User: The target is a bacterial transferase hexapeptide repeat protein: MEKTYYQAPTAAVLGDVELGDGVSVWFSSVVRGDENRIKIGNQTNIQENCTVHVEEGHPVLVGERVTVGHNTILHGCTIGDETMIGMGSIIMNGAEIGTHCFIGAGSLVTEGTVIPDGSLAFGRPAKVVRPVTEVEIRHIRESSRYYVETAQNHLIEKKS
The starting minibinder is: MSEETREALKALKRKTFHAAGAGFDFFFLTVDPDNFEEGDEELLEAQEPLIDLIEDIDELLAQN

Backbone model:
Amino acid sequence: MEKTYYQAPTAAVLGDVELGDGVSVWFSSVVRGDENRIKIGNQTNIQENCTVHVEEGHPVLVGERVTVGHNTILHGCTIGDETMIGMGSIIMNGAEIGTHCFIGAGSLVTEGTVIPDGSLAFGRPAKVVRPVTEVEIRHIRESSRYYVETAQNHLIEKKS
Amino acid sequence: MSEETREALKALKRKTFHAAGAGFDFFFLTVDPDNFEEGDEELLEAQEPLIDLIEDIDELLAQN
């Protein structure tokens, strides 16, 4: 089975990085696994202008079907499956965001913060305000499907 | 279904998805979690019909 992922021409992916099937890394994003490893699960999208970086003791582990919105910093954190990280967020070393979470646009998730599975959280610093709804989880899943499809269109055009 | 109709449905789905996303972003960028009120929650709930519409479109697209 051959893994298929999309890396935009202006994106940089360096070092110890594992990209799963259907992953997309969009324009001007940097994924740099030089001081620790980075793993990005299947069908996850890293949108434009993101920074994904690590430190000793702080790998980045991102689950499957995750959306990482435009202009987001993921630094030494863990993110569970089917979670949405809203654009312009900063997720700091040791933060653990669970499965089925909705982190609102512009959020700051501070060092070592644990956001439990199924949480809707936002703000600077991010606060859990309620559980995510099933409708919101469907939105997160649709976001993953949308980016898988959009990335495939870029792969087809690149080969023509 | 014609290919023209199929492409129109895909375009409508894309527009609907972006509209829902914009609604969520507006809420998260304007509401203070420390002053979160019931009326503010209605802004999040407003996206639910759009998400349901996307499912309806997917059902149509799944037809021959």

Expert: Every structure and outcome here is computed, so the verdicts reflect predicted interface scores and not measured affinities.

User: The first edit is L44→N, in the binder's second helix, where the leucine only grazes target L120, R130 and E136. What happens?

Expert: Predicted binding is essentially unchanged, so the starting design stays. N44 hydrogen-bonds to target T133 and E136, while binder F27 loses its contact with target F122. This partly polar spot seems to accept either kind of side chain.

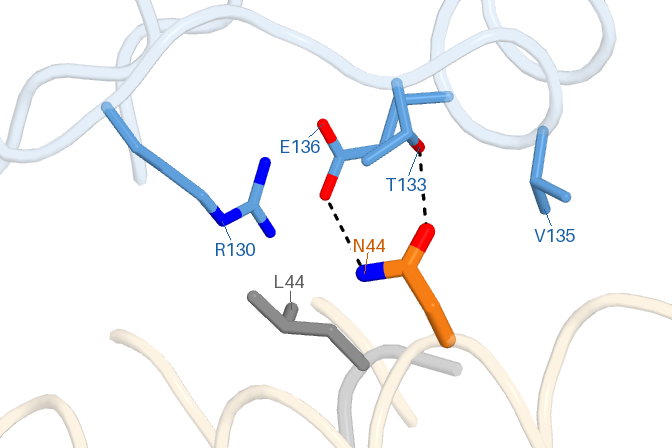
Binder L44→N overlaid near target R130, T133, V135 and E136, with the old side chain gray, the new one orange and target residues blue. Dashes in these pictures mark polar contacts in a single prediction; a bond that most other predictions lack is treated as absent in the text.

User: What about G21→P with I51→V? G21, in the first helix, brushes target H139, and I51, in the second, rests on target V135 and H139.

Expert: The pair is predicted to bind far worse, and no reliable bound structure emerges. Proline may disrupt the first helix, and valine offers less nonpolar surface, but their effects cannot be separated.

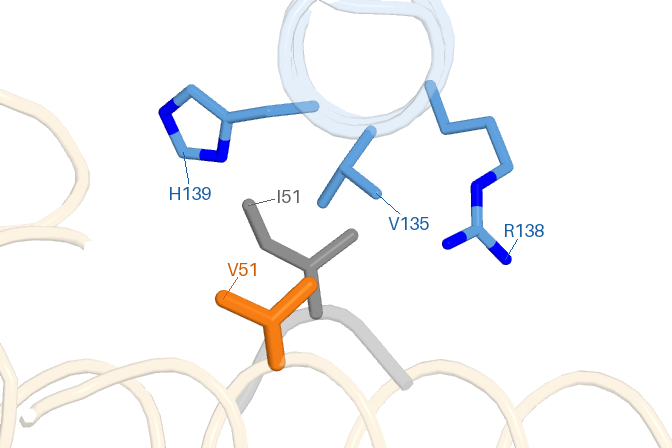
Binder I51→V overlaid near target V135, R138 and H139.

User: Next come E41→D and I54→W in the second helix. E41 forms a salt bridge with target R130, and I54 lies against target E142.

Expert: The score hardly moves, and neither edit is kept. D41 preserves the salt bridge, while W54 touches target E142 and R145. There appears to be room for a shorter acid and a larger ring, with no net benefit.

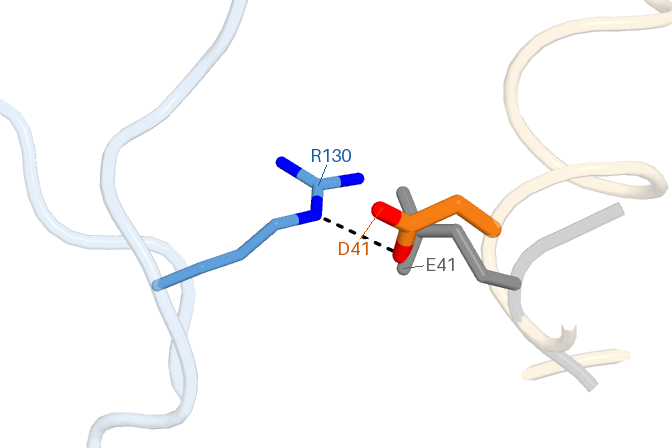
Binder E41→D beside target R130.

User: Binder F17 sits against H139, E142, S143 and Y146 on a target helix. How does F17→W fare?

Expert: It is inferior by the score. W17 touches the same residues, but neighboring binder H18 stops packing against target Y146. The larger ring may disturb a fit that suits phenylalanine.

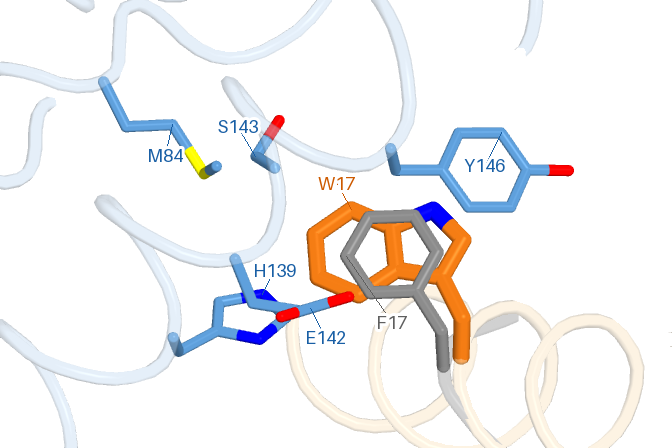
Binder F17→W among target M84, H139, E142, S143 and Y146.

User: And G21→T, at the glycine that brushes target H139?

Expert: Predicted binding stays about level, so the edit is not kept. Threonine also makes only glancing contact with H139, suggesting space for a small side chain but little for it to grip.

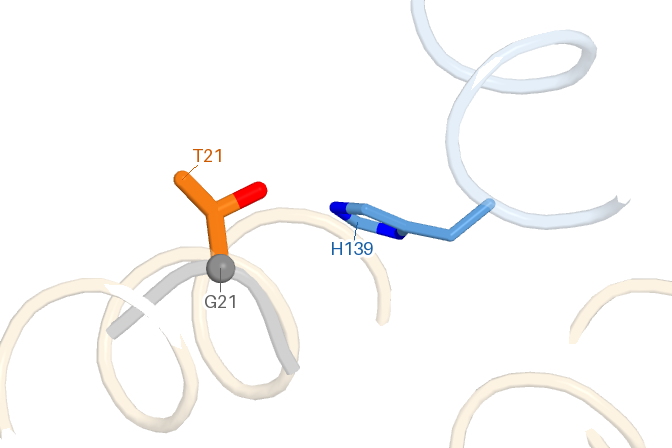
Binder G21→T near target H139.

User: Consider F27→V with F28→R, late in the first helix. F27 touches target F122, and F28 lies across target F102, G104, A105, L120 and F122.

Expert: This is computed to be highly unfavorable, with no trustworthy placement of the binder. Arginine would bring a charge onto a hydrophobic patch, a plausible cause, although shrinking F27 could also contribute.

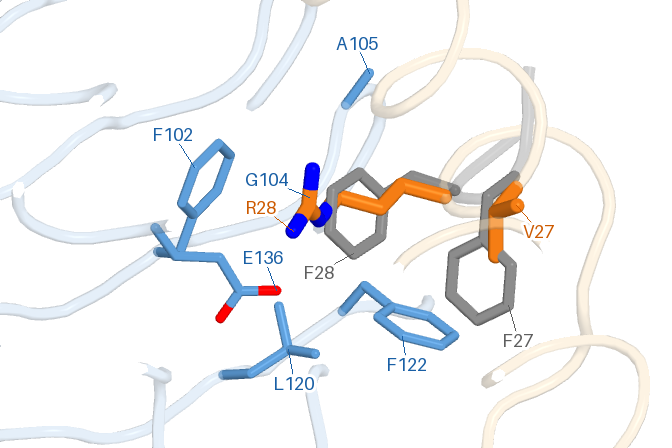
Binder F28→R and F27→V by target F102, G104, A105, L120, F122 and E136.

User: What if F28→Y, on that same patch, comes with F24→E? Binder F24 packs against target F102, E136 and H139.

Expert: Predicted binding is greatly reduced. Y28 retains the phenylalanine's contacts, while E24 hydrogen-bonds to target H139 but leaves F102 and E136. Losing aromatic cover and placing an acid near target E136 may both be costly, and the tyrosine hydroxyl may not suit its nonpolar surroundings.

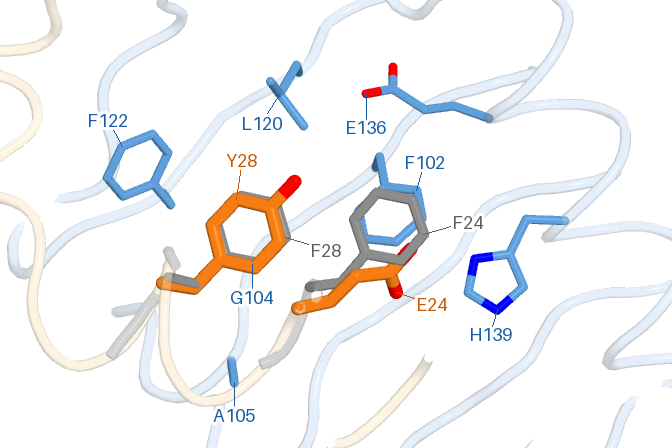
Binder F28→Y and F24→E by target F102, G104, A105, L120, F122, E136 and H139.

User: Now take L43→M and D58→N in the second helix. L43 has no lasting target contact, and D58 sits close to target E142.

Expert: The variant is predicted to bind better and becomes the best design so far, carrying both edits forward. N58 hydrogen-bonds to E142, while M43 still has no consistent partner. Replacing repulsion between two acids with a hydrogen bond is the likely reason, though neither edit is tested alone.

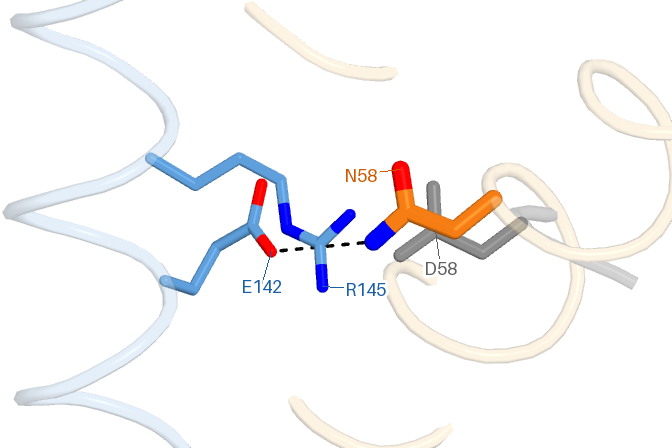
Binder D58→N near target E142 and R145.

User: On that design, how about F24→E with L44→F? F24 covers target F102, E136 and H139, and L44 skims target L120, R130 and E136.

Expert: By the score, this is inferior to the best design so far. E24 touches target F102 and hydrogen-bonds to H139, while F44 only skims target R130 and E136. Binder H18 also loses its hydrogen bond to target Y146. Both variants containing E24 fall behind, which suggests that this position prefers the ring, without proving it.

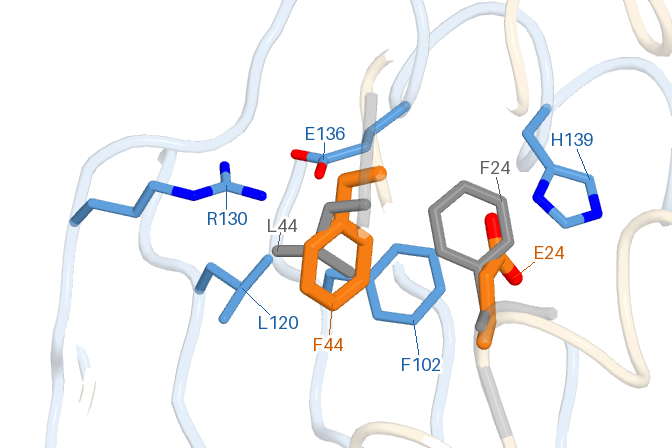
Binder F24→E and L44→F by target F102, L120, R130, E136 and H139.

User: What do A20→S and G21→V do? Both old residues, in the first helix, lie just within reach of target H139.

Expert: They leave predicted binding about the same and are not carried forward. Each new side chain still only grazes H139, probably too lightly to add much.

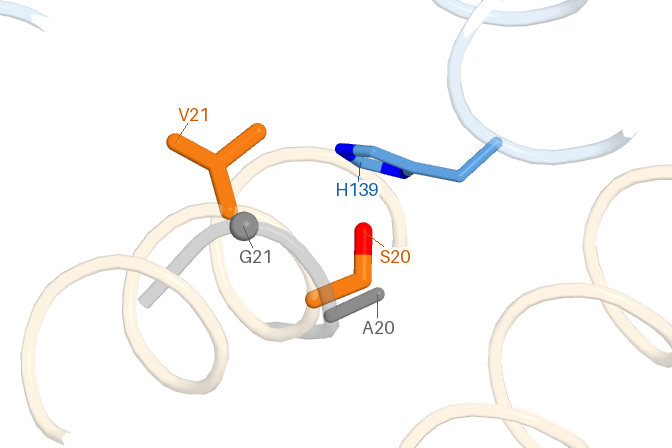
Binder A20→S and G21→V near target H139.

User: Next are F36→I and D52→N. F36, in the loop between the binder's helices, touches target V129, and D52, in the second helix, forms a salt bridge with target R138.

Expert: Predicted binding is improved, and both edits enter the best design so far. I36 packs against target F122 as well as V129, N52 hydrogen-bonds to R138, and binder D40 now rests against target R130. Isoleucine may fit these nonpolar strand residues better, and binder E55 still supplies a charge partner for R138. The gain cannot be assigned to either edit alone.

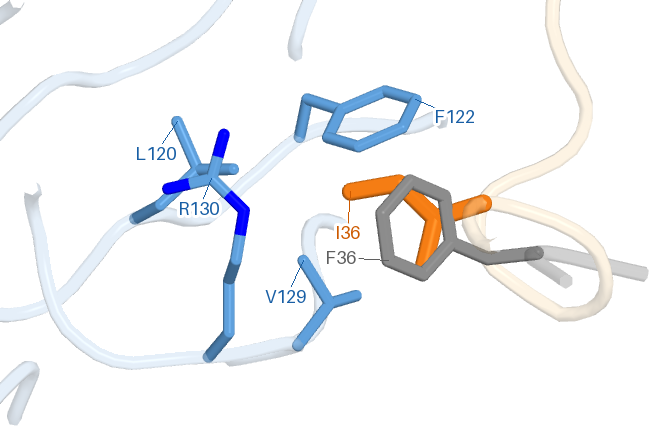
Binder F36→I by target L120, F122, V129 and R130.

User: From there, what about F28→E with E55→Q? F28 covers target F102, G104, L120 and F122, and E55, in the second helix, makes that salt bridge with target R138.

Expert: The combination is computed to be strongly unfavorable and yields no dependable complex. Burying a charge on the hydrophobic patch is probably costly, as with arginine at this position, but the variant also removes an acidic partner of R138.

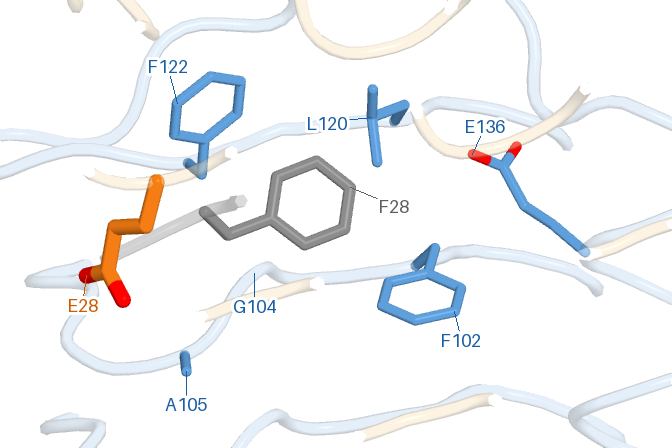
Binder F28→E overlaid near target F102, G104, A105, L120, F122 and E136.

User: Binder K13, in the first helix, now forms a salt bridge with target E149 and lies near positively charged target R145. What does K13→Y do?

Expert: This single edit is predicted to bind far worse, leaving the binder's placement uncertain. Tyrosine cannot form the salt bridge, and its rigid ring may fit poorly among these charged residues. Any relief from repulsion with R145 apparently fails to compensate.

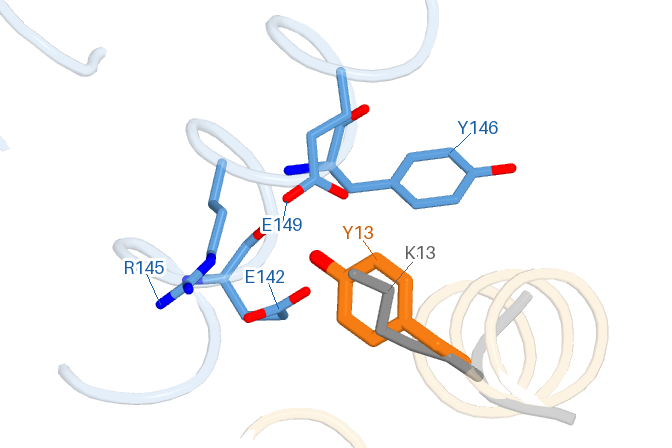
Binder K13→Y overlaid near target E142, R145, Y146 and E149.

User: And G21→V by itself, where glycine still brushes target H139?

Expert: It is superior by the score, so V21 joins the best design so far. Valine still has only slight contact with H139, while binder I51 shifts from target H139 toward E142. The contacts do not clearly explain the gain. Replacing glycine might steady the helix, but threonine, and valine paired with S20, make no difference in earlier designs, so context may matter.

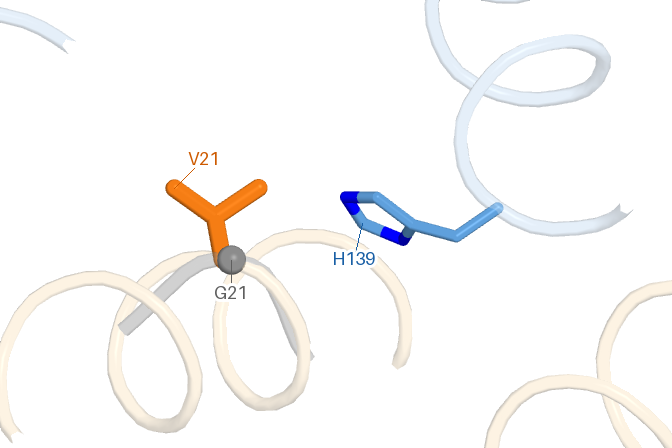
Binder G21→V near target H139.

User: On this design, how does K13→Y do with N52→E? K13 pairs with target E149, and N52 hydrogen-bonds to target R138.

Expert: Predicted binding is sharply reduced, and no credible binding arrangement appears. Glutamate could in principle pair with R138, but it does not rescue the variant. Since K13→Y already causes a large drop alone, this says little about E52.

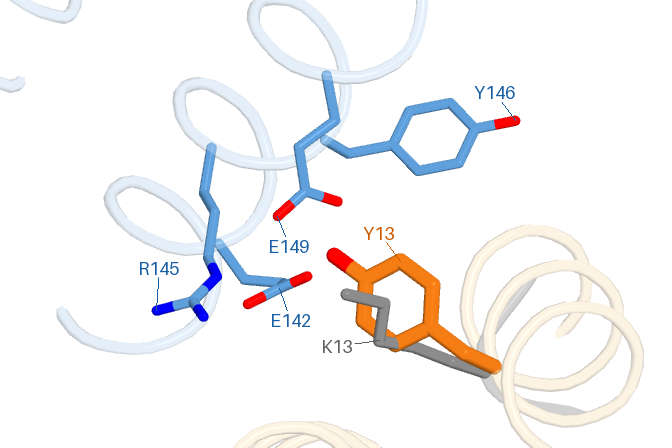
Binder K13→Y overlaid near target E142, R145, Y146 and E149.

User: What about L29→F with E55→Q? L29, at the end of the first helix, rests on target A105, and E55 forms a salt bridge with target R138.

Expert: This variant is far inferior by the score. F29 still touches A105, and Q55 makes only a hydrogen bond to R138. Binder D25 loses contact with target M87, and binder D40 gives way to E41 at target R130. The ring may be too bulky beside the target's loops, or the lost charge may matter. Both Q55 variants drop steeply, but each includes another edit.

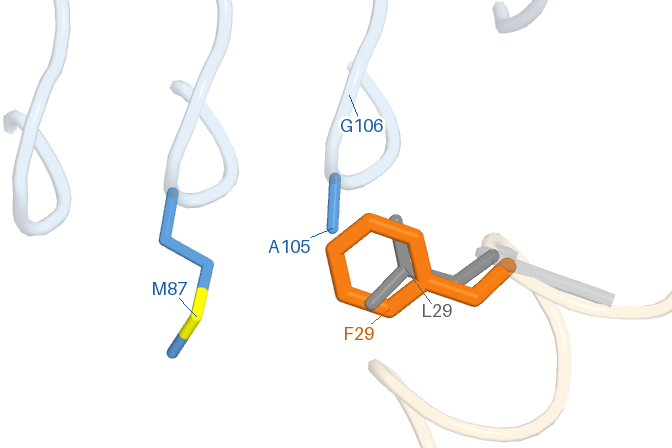
Binder L29→F by target M87, A105 and G106.

User: Which design comes out best overall?

Expert: The one carrying G21→V, F36→I, L43→M, D52→N and D58→N. It is predicted to bind far better than the start, and its modelled interface is confident.
Its sequence is: MSEETREALKALKRKTFHAAVAGFDFFFLTVDPDNIEEGDEEMLEAQEPLINLIEDINELLAQN

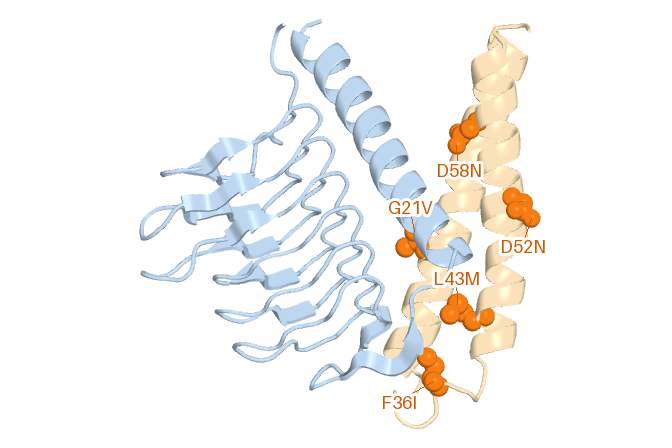
The final complex, with the target pale blue, the binder pale orange and the side chains that differ from the start as orange spheres.

User: What does this target want from a binder?

Expert: The predictions favor nonpolar cover over the patch around target F102, L120 and F122, supplied by binder F24 and F28, with L29 on target A105 and I36 on target F122 and V129. Along the target's helix, they favor phenylalanine over tryptophan at binder position 17, with R14 and H18 against target Y146. A modest side chain such as valine can help at position 21, though its benefit appears to depend on context.

Around these contacts, the favored design matches charges: binder K13 with target E149, binder D34 with target K127, binder D40 with target R130 and binder E55 with target R138. Neutral amides at binder positions 52 and 58 hydrogen-bond to target R138 and E142.

The clearest edits to avoid are K13→Y and F17→W, each computed to be unfavorable alone. With less certainty, because they come from paired edits, the predictions also argue against charges at binder positions 24 and 28, proline in the first helix, extra bulk at 29, neutralizing E55 and keeping an acid at 58 beside target E142.